Side-chain swaps in an antibody Fv against ribosomal protein uL29

The target is bacterial large ribosomal subunit protein uL29: MSKIADFKELTIKELEARKSELRHEAFNLRIQQQGGQLEKPHLLRSIRRDAARIETVLAEKRNAAKSAK

The starting Fv is: VH: QVQLQQSGPDVVRPGVSVKISCKGSGYTFTDHGMHWVKQSHAKSLEWIGVILPEFEYEKYNQKFKGKAAITVDKSSSTAYLELARLTSEDSAIYYCASDEPEGGMAYWGQGTSVTVSS VL: DIVLTQSPATLSVTPGDSVSLSCRASQTINILLHWYQQKSHESPRLLIKYATRLESGIPSRFSGSGSGTDFTLSINSVETEDFGMYFCQQGRIFLSTFGAGTKLELK

This is the structural model for those sequences.
Amino acid sequence: MSKIADFKELTIKELEARKSELRHEAFNLRIQQQGGQLEKPHLLRSIRRDAARIETVLAEKRNAAKSAK
Amino acid sequence: QVQLQQSGPDVVRPGVSVKISCKGSGYTFTDHGMHWVKQSHAKSLEWIGVILPEFEYEKYNQKFKGKAAITVDKSSSTAYLELARLTSEDSAIYYCASDEPEGGMAYWGQGTSVTVSS
Amino acid sequence: DIVLTQSPATLSVTPGDSVSLSCRASQTINILLHWYQQKSHESPRLLIKYATRLESGIPSRFSGSGSGTDFTLSINSVETEDFGMYFCQQGRIFLSTFGAGTKLELK
């Protein structure tokens, strides 16, 4: 099952919480990268991709909520 | 069917190390974080840390840095917890648990009892 | 780091009672709170994720509420199989903590 399908089962609030966690970890990894200490640069790219998948799903859910109004 | 099978109980002397295994099956091992959790005699749970097997990236509870080491063997879908310089305070049940993208630790191993006896 | 305080430590009830278990976080964790049940001699079992989302296969008598710092697990009409320990967890993947637990026991 693709990760985007997994995120589609989450509510807007759950997706925002997951995104916040990914942003926090990405920030920590960027600090390590800026200090020359990042041993796993593909991890940072993967976290950014997951965040982008969550943003896509959030936009879809937010648009659906507006239409249902 | 997801299953996490842990190695059997250990009784060891103070000062030695122990290595506990946790074999995952029924899911894509590299897609999920593997967590380790300590349960002491007071029945409290303490999060030890996590490994992301795809990246071999570990994060630890600060309390367990220098005590615990989490590793994986991706080819055997097995995670390991090594505990160093054991004391009586390390006597506990140790669980592995697999997370889900949707949140929470949905799958747990059966637990491994470690008893440090003098 | 974030401390989770569970209360009461022990809750003695008769089957059929309805109960609420409290978990309080030392700082806001939004809805990143999960609840687990552990029966005697068993591994923990995920009950509720994201404060309110009931895990598949968990009876509907269990429910969760709260956000921010104050969270509640409710059991409507306790059954005999519900006795055991209940833990809340700050559900970050990269740095997590558990509460000390609430024991639910027969009166």
């Amino acid at each position: 099952m693709s990760k985007i399908a997994d995120f589609k089962e989450l509510t807007i609030k759950e997706l925002e919480a997951r995104k916040s966690e990914l942003r926090h970890e990405a920030f920590n990894l960027r600090i390590q990268q800026q200090g020359g200490q990042l041993e796993k640069p593909h991890l940072l790219r993967s976290i950014r991709r997951d965040a982008a998948r969550i943003e896509t799903v959030l936009a879809e859910k937010r648009n659906a909520a507006k239409s249902a109004k | 069917q997801v299953q996490l099978q842990q190695s059997g109980p250990d009784v060891v002397r103070p000062g030695v190390s122990v290595k506990i295994s946790c074999k995952g099956s029924g899911y894509t091992f590299t897609d999920h974080g593997m967590h380790w959790v300590k349960q002491s005699h007071a029945k409290s749970l303490e999060w030890i840390g996590v490994i992301l097997p795809e990246f071999e990236y570990e994060k630890y509870n600060q309390k367990f840095k220098g005590k615990a080491a989490i590793t994986v063997d991706k080819s055997s879908s097995t995670a390991y917890l090594e505990l160093a310089r054991l004391t009586s305070e390390d006597s506990a049940i140790y669980y592995c648990a697999s997370d889900e993208p949707e949140g929470g630790m949905a799958y747990w191993g059966q637990g491994t009892s470690v008893t440090v006896s003098s | 780091d974030i401390v989770l305080t569970q209360s009461p430590a022990t809750l003695s009830v008769t089957p059929g009672d309805s109960v609420s278990l409290s978990c309080r976080a030392s700082q806001t964790i939004n809805i990143l709170l999960h609840w687990y049940q552990q029966k005697s001699h068993e591994s923990p079992r995920l009950l509720i994720k994201y404060a309110t989302r009931l895990e598949s296969g968990i009876p509907s008598r269990f429910s969760g509420s709260g956000s921010g710092t104050d969270f509640t697990l409710s059991i409507n009409s306790v059954e005999t199989e519900d006795f055991g320990m209940y833990f809340c967890q700050q559900g970050r993947i990269f740095l997590s903590t558990f509460g000390a637990g609430t024991k639910l026991e027969l009166k």

Binder residues carry H: for the heavy chain or L: for the light chain, and target residues have no prefix. Numbering runs sequentially along each chain rather than following an antibody scheme. All structures and binding effects here are computed, and none has been tested experimentally.

The site is mostly helical and rich in charge, with Asp6, Glu9, Glu14, Arg18, Glu21 and Glu25 alongside nonpolar residues such as Leu10, Ala17 and Leu43. At the start, the light chain covers Glu9 to Glu25, CDR-H2 reaches Lys40 to Ser46, and CDR-H3 lies near Leu10.

Trial 1. Were the binder to take on H:p.Phe55Asn and L:p.Leu32Arg, the predicted result would be a large loss of binding. H:Phe55 in CDR-H2 rests against His42, Leu43 and Ser46, and L:Leu32 in CDR-L1 against Ala17. Both swaps put polar groups at nonpolar contacts, which may be the cost, but the variant cannot be placed reliably and neither swap is isolated.

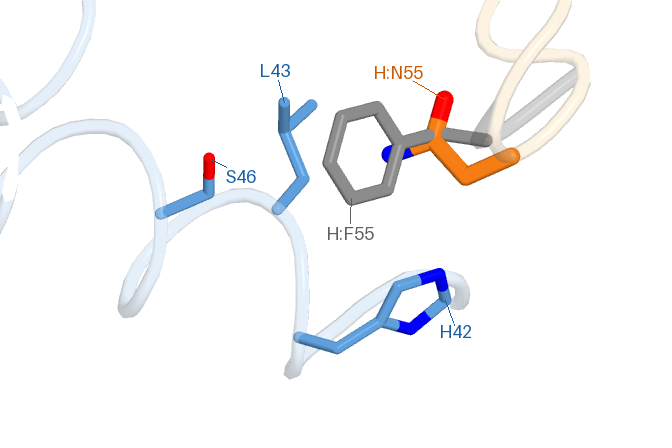
H:p.Phe55Asn is overlaid on the earlier pose, with the old side chain gray, the new one orange, and target residues His42, Leu43 and Ser46 blue. Only one of the repeated predictions is pictured each time, with dashes for its possible hydrogen bonds; the text follows the consensus of the predictions, so the two can differ.

Trial 2. What L:p.Ile93Leu does to predicted binding is leave it about as is. This CDR-L3 residue still touches Arg18 and Glu21, gaining Leu22 but losing its backbone hydrogen bond to Glu21. That looks like an even trade, and the starting design remains the current lead.

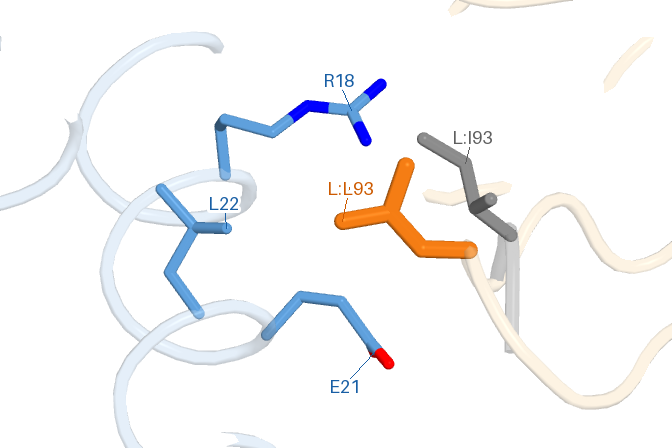
L:p.Ile93Leu is shown with Arg18, Glu21 and Leu22.

Trial 3. Against the target, the form with L:p.Leu32Thr, L:p.Arg53Val and L:p.Phe94Asp is predicted to perform worse than the current lead. No dependable pose emerges, so the old contacts are the only guide. Valine cannot keep the salt bridge from L:Arg53 in CDR-L2 to Glu14, and aspartate brings negative charge where L:Phe94 meets Glu21 and Glu25. Either could hurt, as could a smaller side chain over Ala17.

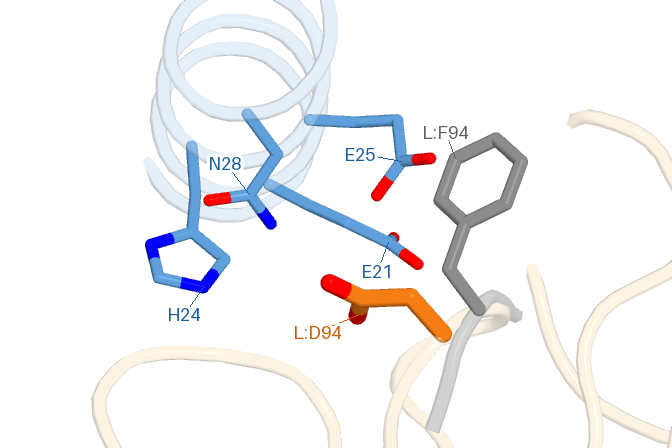
L:p.Phe94Asp is overlaid on the earlier pose beside Glu21, His24, Glu25 and Asn28.

Trial 4. L:p.Leu32Ile is expected to leave binding roughly unchanged. Isoleucine keeps the Ala17 contact and adds Glu21, so a similar hydrophobic side chain seems to serve equally well. The swap is not kept.

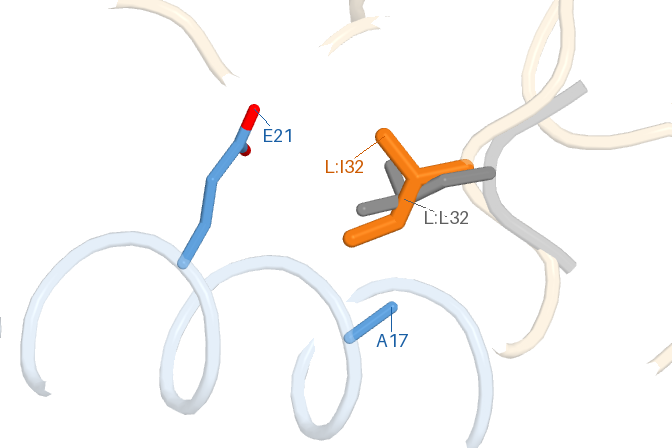
L:p.Leu32Ile is shown with Ala17 and Glu21.

Trial 5. Were the binder to adopt L:p.Gly91Ser, modelled binding would fall. This CDR-L3 glycine only grazes Glu21, and the variant's placement is uncertain, so contacts do not explain the loss. The loop may need glycine's small size or backbone freedom.

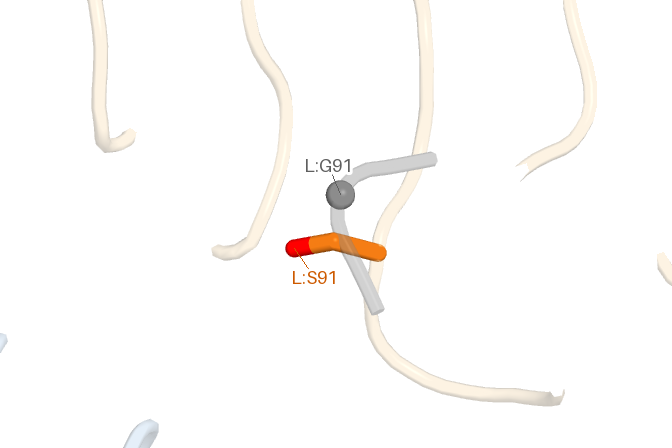
L:p.Gly91Ser is overlaid on the earlier pose, with no target residue near enough to draw.

Trial 6. What H:p.Pro101Leu and L:p.Ile31Leu do to computed binding is weaken it. H:Pro101 in CDR-H3 just brushes Asp6 and Arg18, while L:Ile31 in CDR-L1 sits against Lys13 and Glu14. Proline's rigidity or isoleucine's branching might matter, but the swaps come together and yield no trustworthy pose.

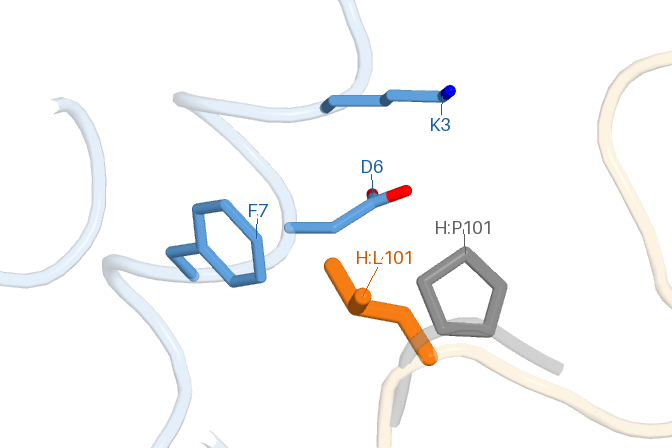
H:p.Pro101Leu is shown with Lys3, Asp6 and Phe7.

Trial 7. The form with H:p.Phe55Tyr and H:p.Tyr57Arg is predicted to bind worse than the current lead. H:Tyr57 hydrogen-bonds to Glu25 and leans on Leu29 and Leu43. Arginine could in principle pair with Glu25 but may cover the leucines poorly, and H:Tyr55 has an extra hydroxyl to accommodate. Without a settled pose, both explanations are guesses.

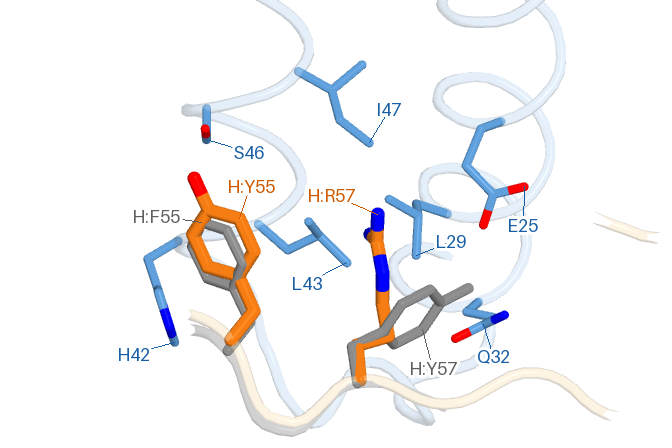
H:p.Phe55Tyr and H:p.Tyr57Arg are overlaid on the earlier pose near Glu25, Leu29, His42, Leu43 and Ser46.

Trial 8. L:p.Phe94His is expected to weaken binding. The CDR-L3 phenyl ring lies along Glu21 and Glu25, whose side chains have nonpolar stems. A smaller, more polar ring may cover them less well, though its own contacts are uncertain.

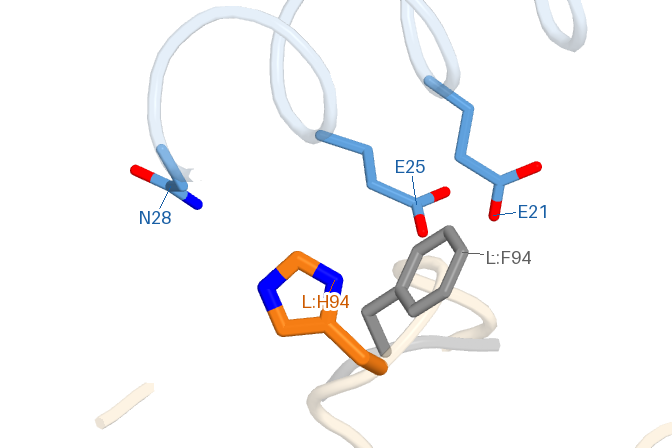
L:p.Phe94His is shown with Glu21, Glu25 and Asn28.

Trial 9. Were the binder to take on H:p.Glu100Lys and H:p.Glu102Tyr, the predicted result would be a large improvement in binding. In CDR-H3, H:Glu102 touches Leu10 but holds a negative charge close to Asp6 and Glu9. Tyrosine removes that charge, nestles against Ser2, Phe7, Arg18 and Leu22, and hydrogen-bonds to Asp50. H:Glu100 has no steady contact, whereas lysine just reaches Asp6. Elsewhere, L:Leu32 and L:Tyr50 gain contact with Arg18. Reduced repulsion and new packing probably both contribute, and the pair is carried forward as the current lead.

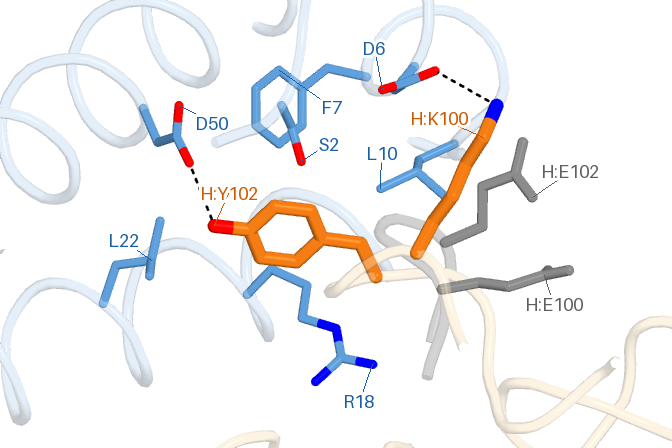
H:p.Glu100Lys and H:p.Glu102Tyr are shown with Ser2, Asp6, Phe7, Leu10, Arg18, Leu22 and Asp50.

Trial 10. What H:p.Glu56Asp does to predicted binding is strengthen it. The CDR-H2 glutamate hardly reaches Lys40, but aspartate makes a backbone hydrogen bond to it, while H:Phe55 loses its own. L:Asn30 and L:Ile31 also pick up Ala17. The charge is unchanged, so the shorter side chain may let the Fv seat better. The swap joins the current lead.

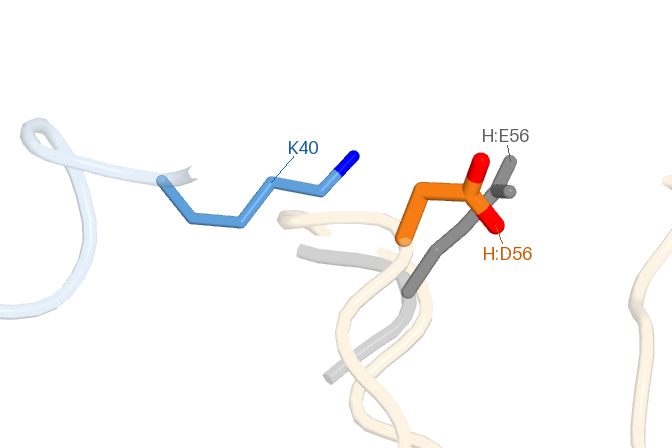
H:p.Glu56Asp is shown with Lys40.

Trial 11. Against the target, the L:p.Arg53Tyr form is predicted to perform far worse than the current lead. Arginine makes a salt bridge with Glu14 and a hydrogen bond to the Glu9 backbone. The variant has no reliable pose, but neutral tyrosine cannot supply the charge pairing, which is the likely problem.

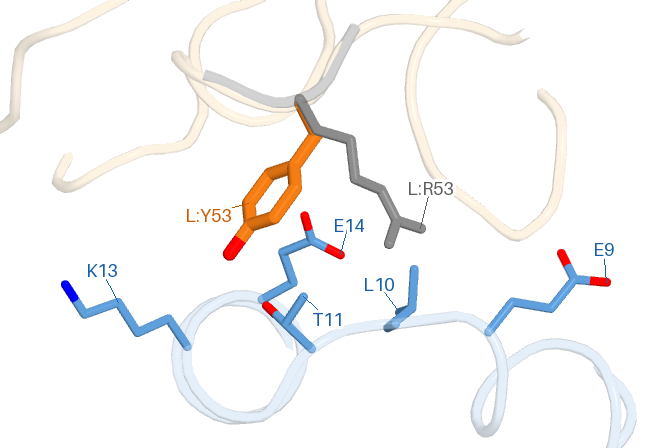
L:p.Arg53Tyr is overlaid on the earlier pose beside Glu9, Leu10, Thr11, Lys13 and Glu14.

Trial 12. H:p.Tyr102Leu is expected to weaken binding. Leucine touches Asp6, Phe7 and Leu10 but gives up Ser2, Arg18, Leu22 and the Asp50 hydrogen bond. The salt bridge from L:Arg92 to Glu25 also goes. Being uncharged is apparently only part of tyrosine's value, with its ring and hydroxyl adding reach.

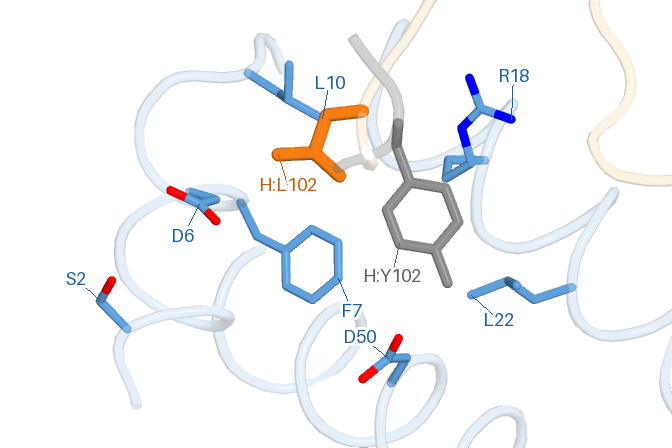
H:p.Tyr102Leu is shown with Ser2, Asp6, Phe7, Leu10, Arg18, Leu22 and Asp50.

Trial 13. Were the binder to combine H:p.Phe55Gln, H:p.Gly104Pro and L:p.Ile93Leu, modelled binding would improve. H:Gln55 lets go of Met1 and His42, keeps Leu43 and Ser46, and adds a hydrogen bond to Ser46. L:Leu93 keeps Glu21 and trades Met1 for Leu22 and Glu25. Neither H:Gly104 nor H:Pro104 steadily touches the target, though proline may stiffen CDR-H3, where H:Pro101 now meets Lys3 and Asp6. The L:Leu93 swap is neutral alone in trial 2, but the background differs, so credit stays with the group. All three enter the current lead.

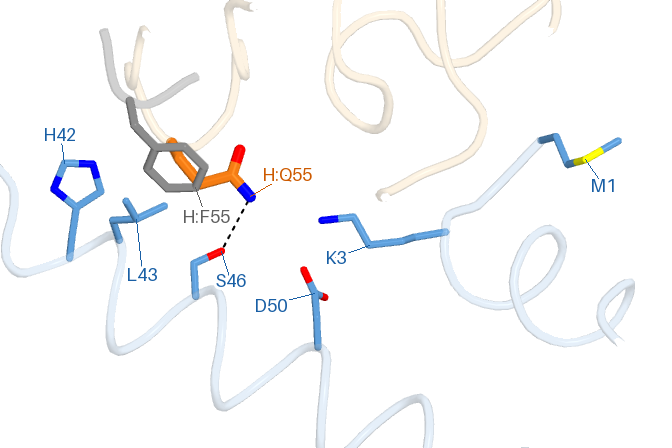
H:p.Phe55Gln is shown with Met1, Lys3, His42, Leu43, Ser46 and Asp50.

Trial 14. What H:p.Leu52Glu and L:p.Arg53Tyr do to computed binding is weaken it sharply. H:Leu52 in CDR-H2 only skims Leu43, and glutamate finds no steady partner. L:Tyr53 stays against Thr11 and Glu14 but lacks the salt bridge and the Glu9 hydrogen bond. Together with trial 11, this suggests that packing cannot replace arginine's polar interactions.

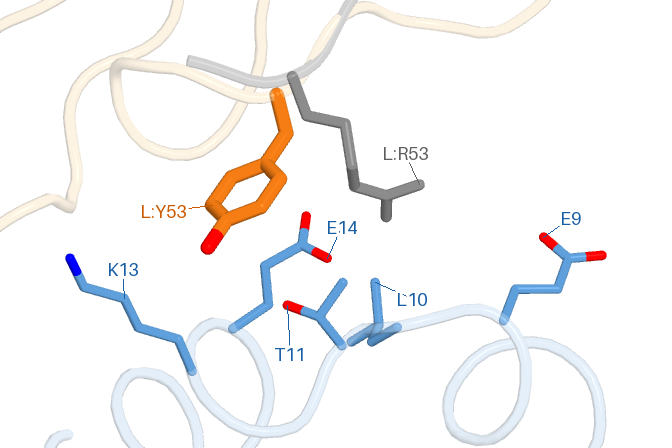
L:p.Arg53Tyr is shown with Glu9, Leu10, Thr11, Lys13 and Glu14.

Trial 15. The form with H:p.Tyr57Asn and L:p.Ile31Arg is predicted to bind far worse than the current lead. H:Asn57 still touches Leu43, though it offers less nonpolar surface. L:Ile31 covers Lys13, Glu14 and Ala17, whereas arginine merely grazes the similarly charged Lys13. Poorer packing is a plausible cause, and either swap could contribute.

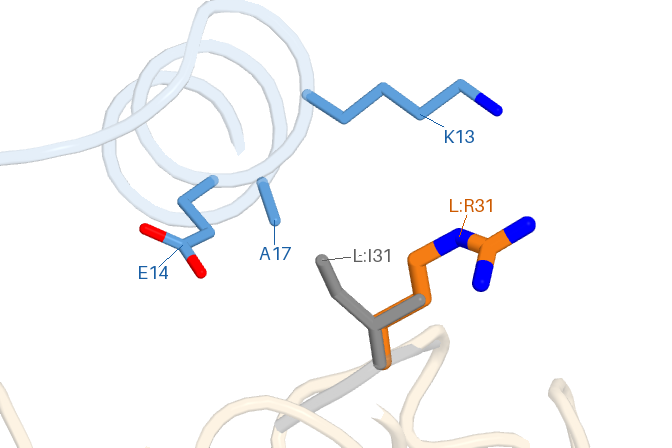
L:p.Ile31Arg is shown with Lys13, Glu14 and Ala17.

The best design overall comes from trial 13 and carries H:p.Phe55Gln, H:p.Glu56Asp, H:p.Glu100Lys, H:p.Glu102Tyr, H:p.Gly104Pro and L:p.Ile93Leu. It is predicted to bind far better than the start, with moderate confidence in the modelled interface.

Its sequence is: VH: QVQLQQSGPDVVRPGVSVKISCKGSGYTFTDHGMHWVKQSHAKSLEWIGVILPEQDYEKYNQKFKGKAAITVDKSSSTAYLELARLTSEDSAIYYCASDKPYGPMAYWGQGTSVTVSS VL: DIVLTQSPATLSVTPGDSVSLSCRASQTINILLHWYQQKSHESPRLLIKYATRLESGIPSRFSGSGSGTDFTLSINSVETEDFGMYFCQQGRLFLSTFGAGTKLELK

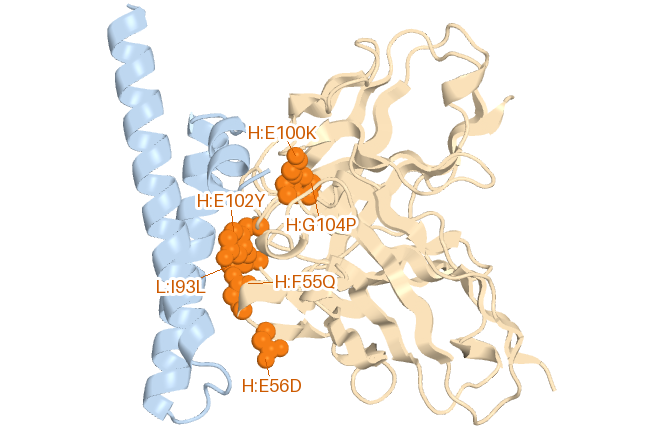
The final complex is shown with the target pale blue, the binder pale orange, and side chains that differ from the start as orange spheres.

The predictions favor a binder that complements this target's acidic residues while covering the nonpolar surface between them. The clearest cases are H:Tyr102, whose ring lies among Phe7, Arg18, Leu22 and Ile47 and which hydrogen-bonds to Asp50, and the positive L:Arg53 at Glu14. H:Lys100 and L:Arg92 add salt bridges to Asp6 and Glu21 in the final model, though neither is tested alone.

They also favor hydrophobic side chains at L:Ile31, L:Leu32, L:Leu93 and L:Phe94, no side chain at L:Gly91, and the short H:Asp56 by Lys40, with H:Gln55 and H:Tyr57 covering Leu43. They argue against acids facing Asp6 and Glu9, against removing the charge of L:Arg53 or the ring of H:Tyr102, and, mostly on evidence from combined swaps, against polar replacements in the light chain's hydrophobic contacts.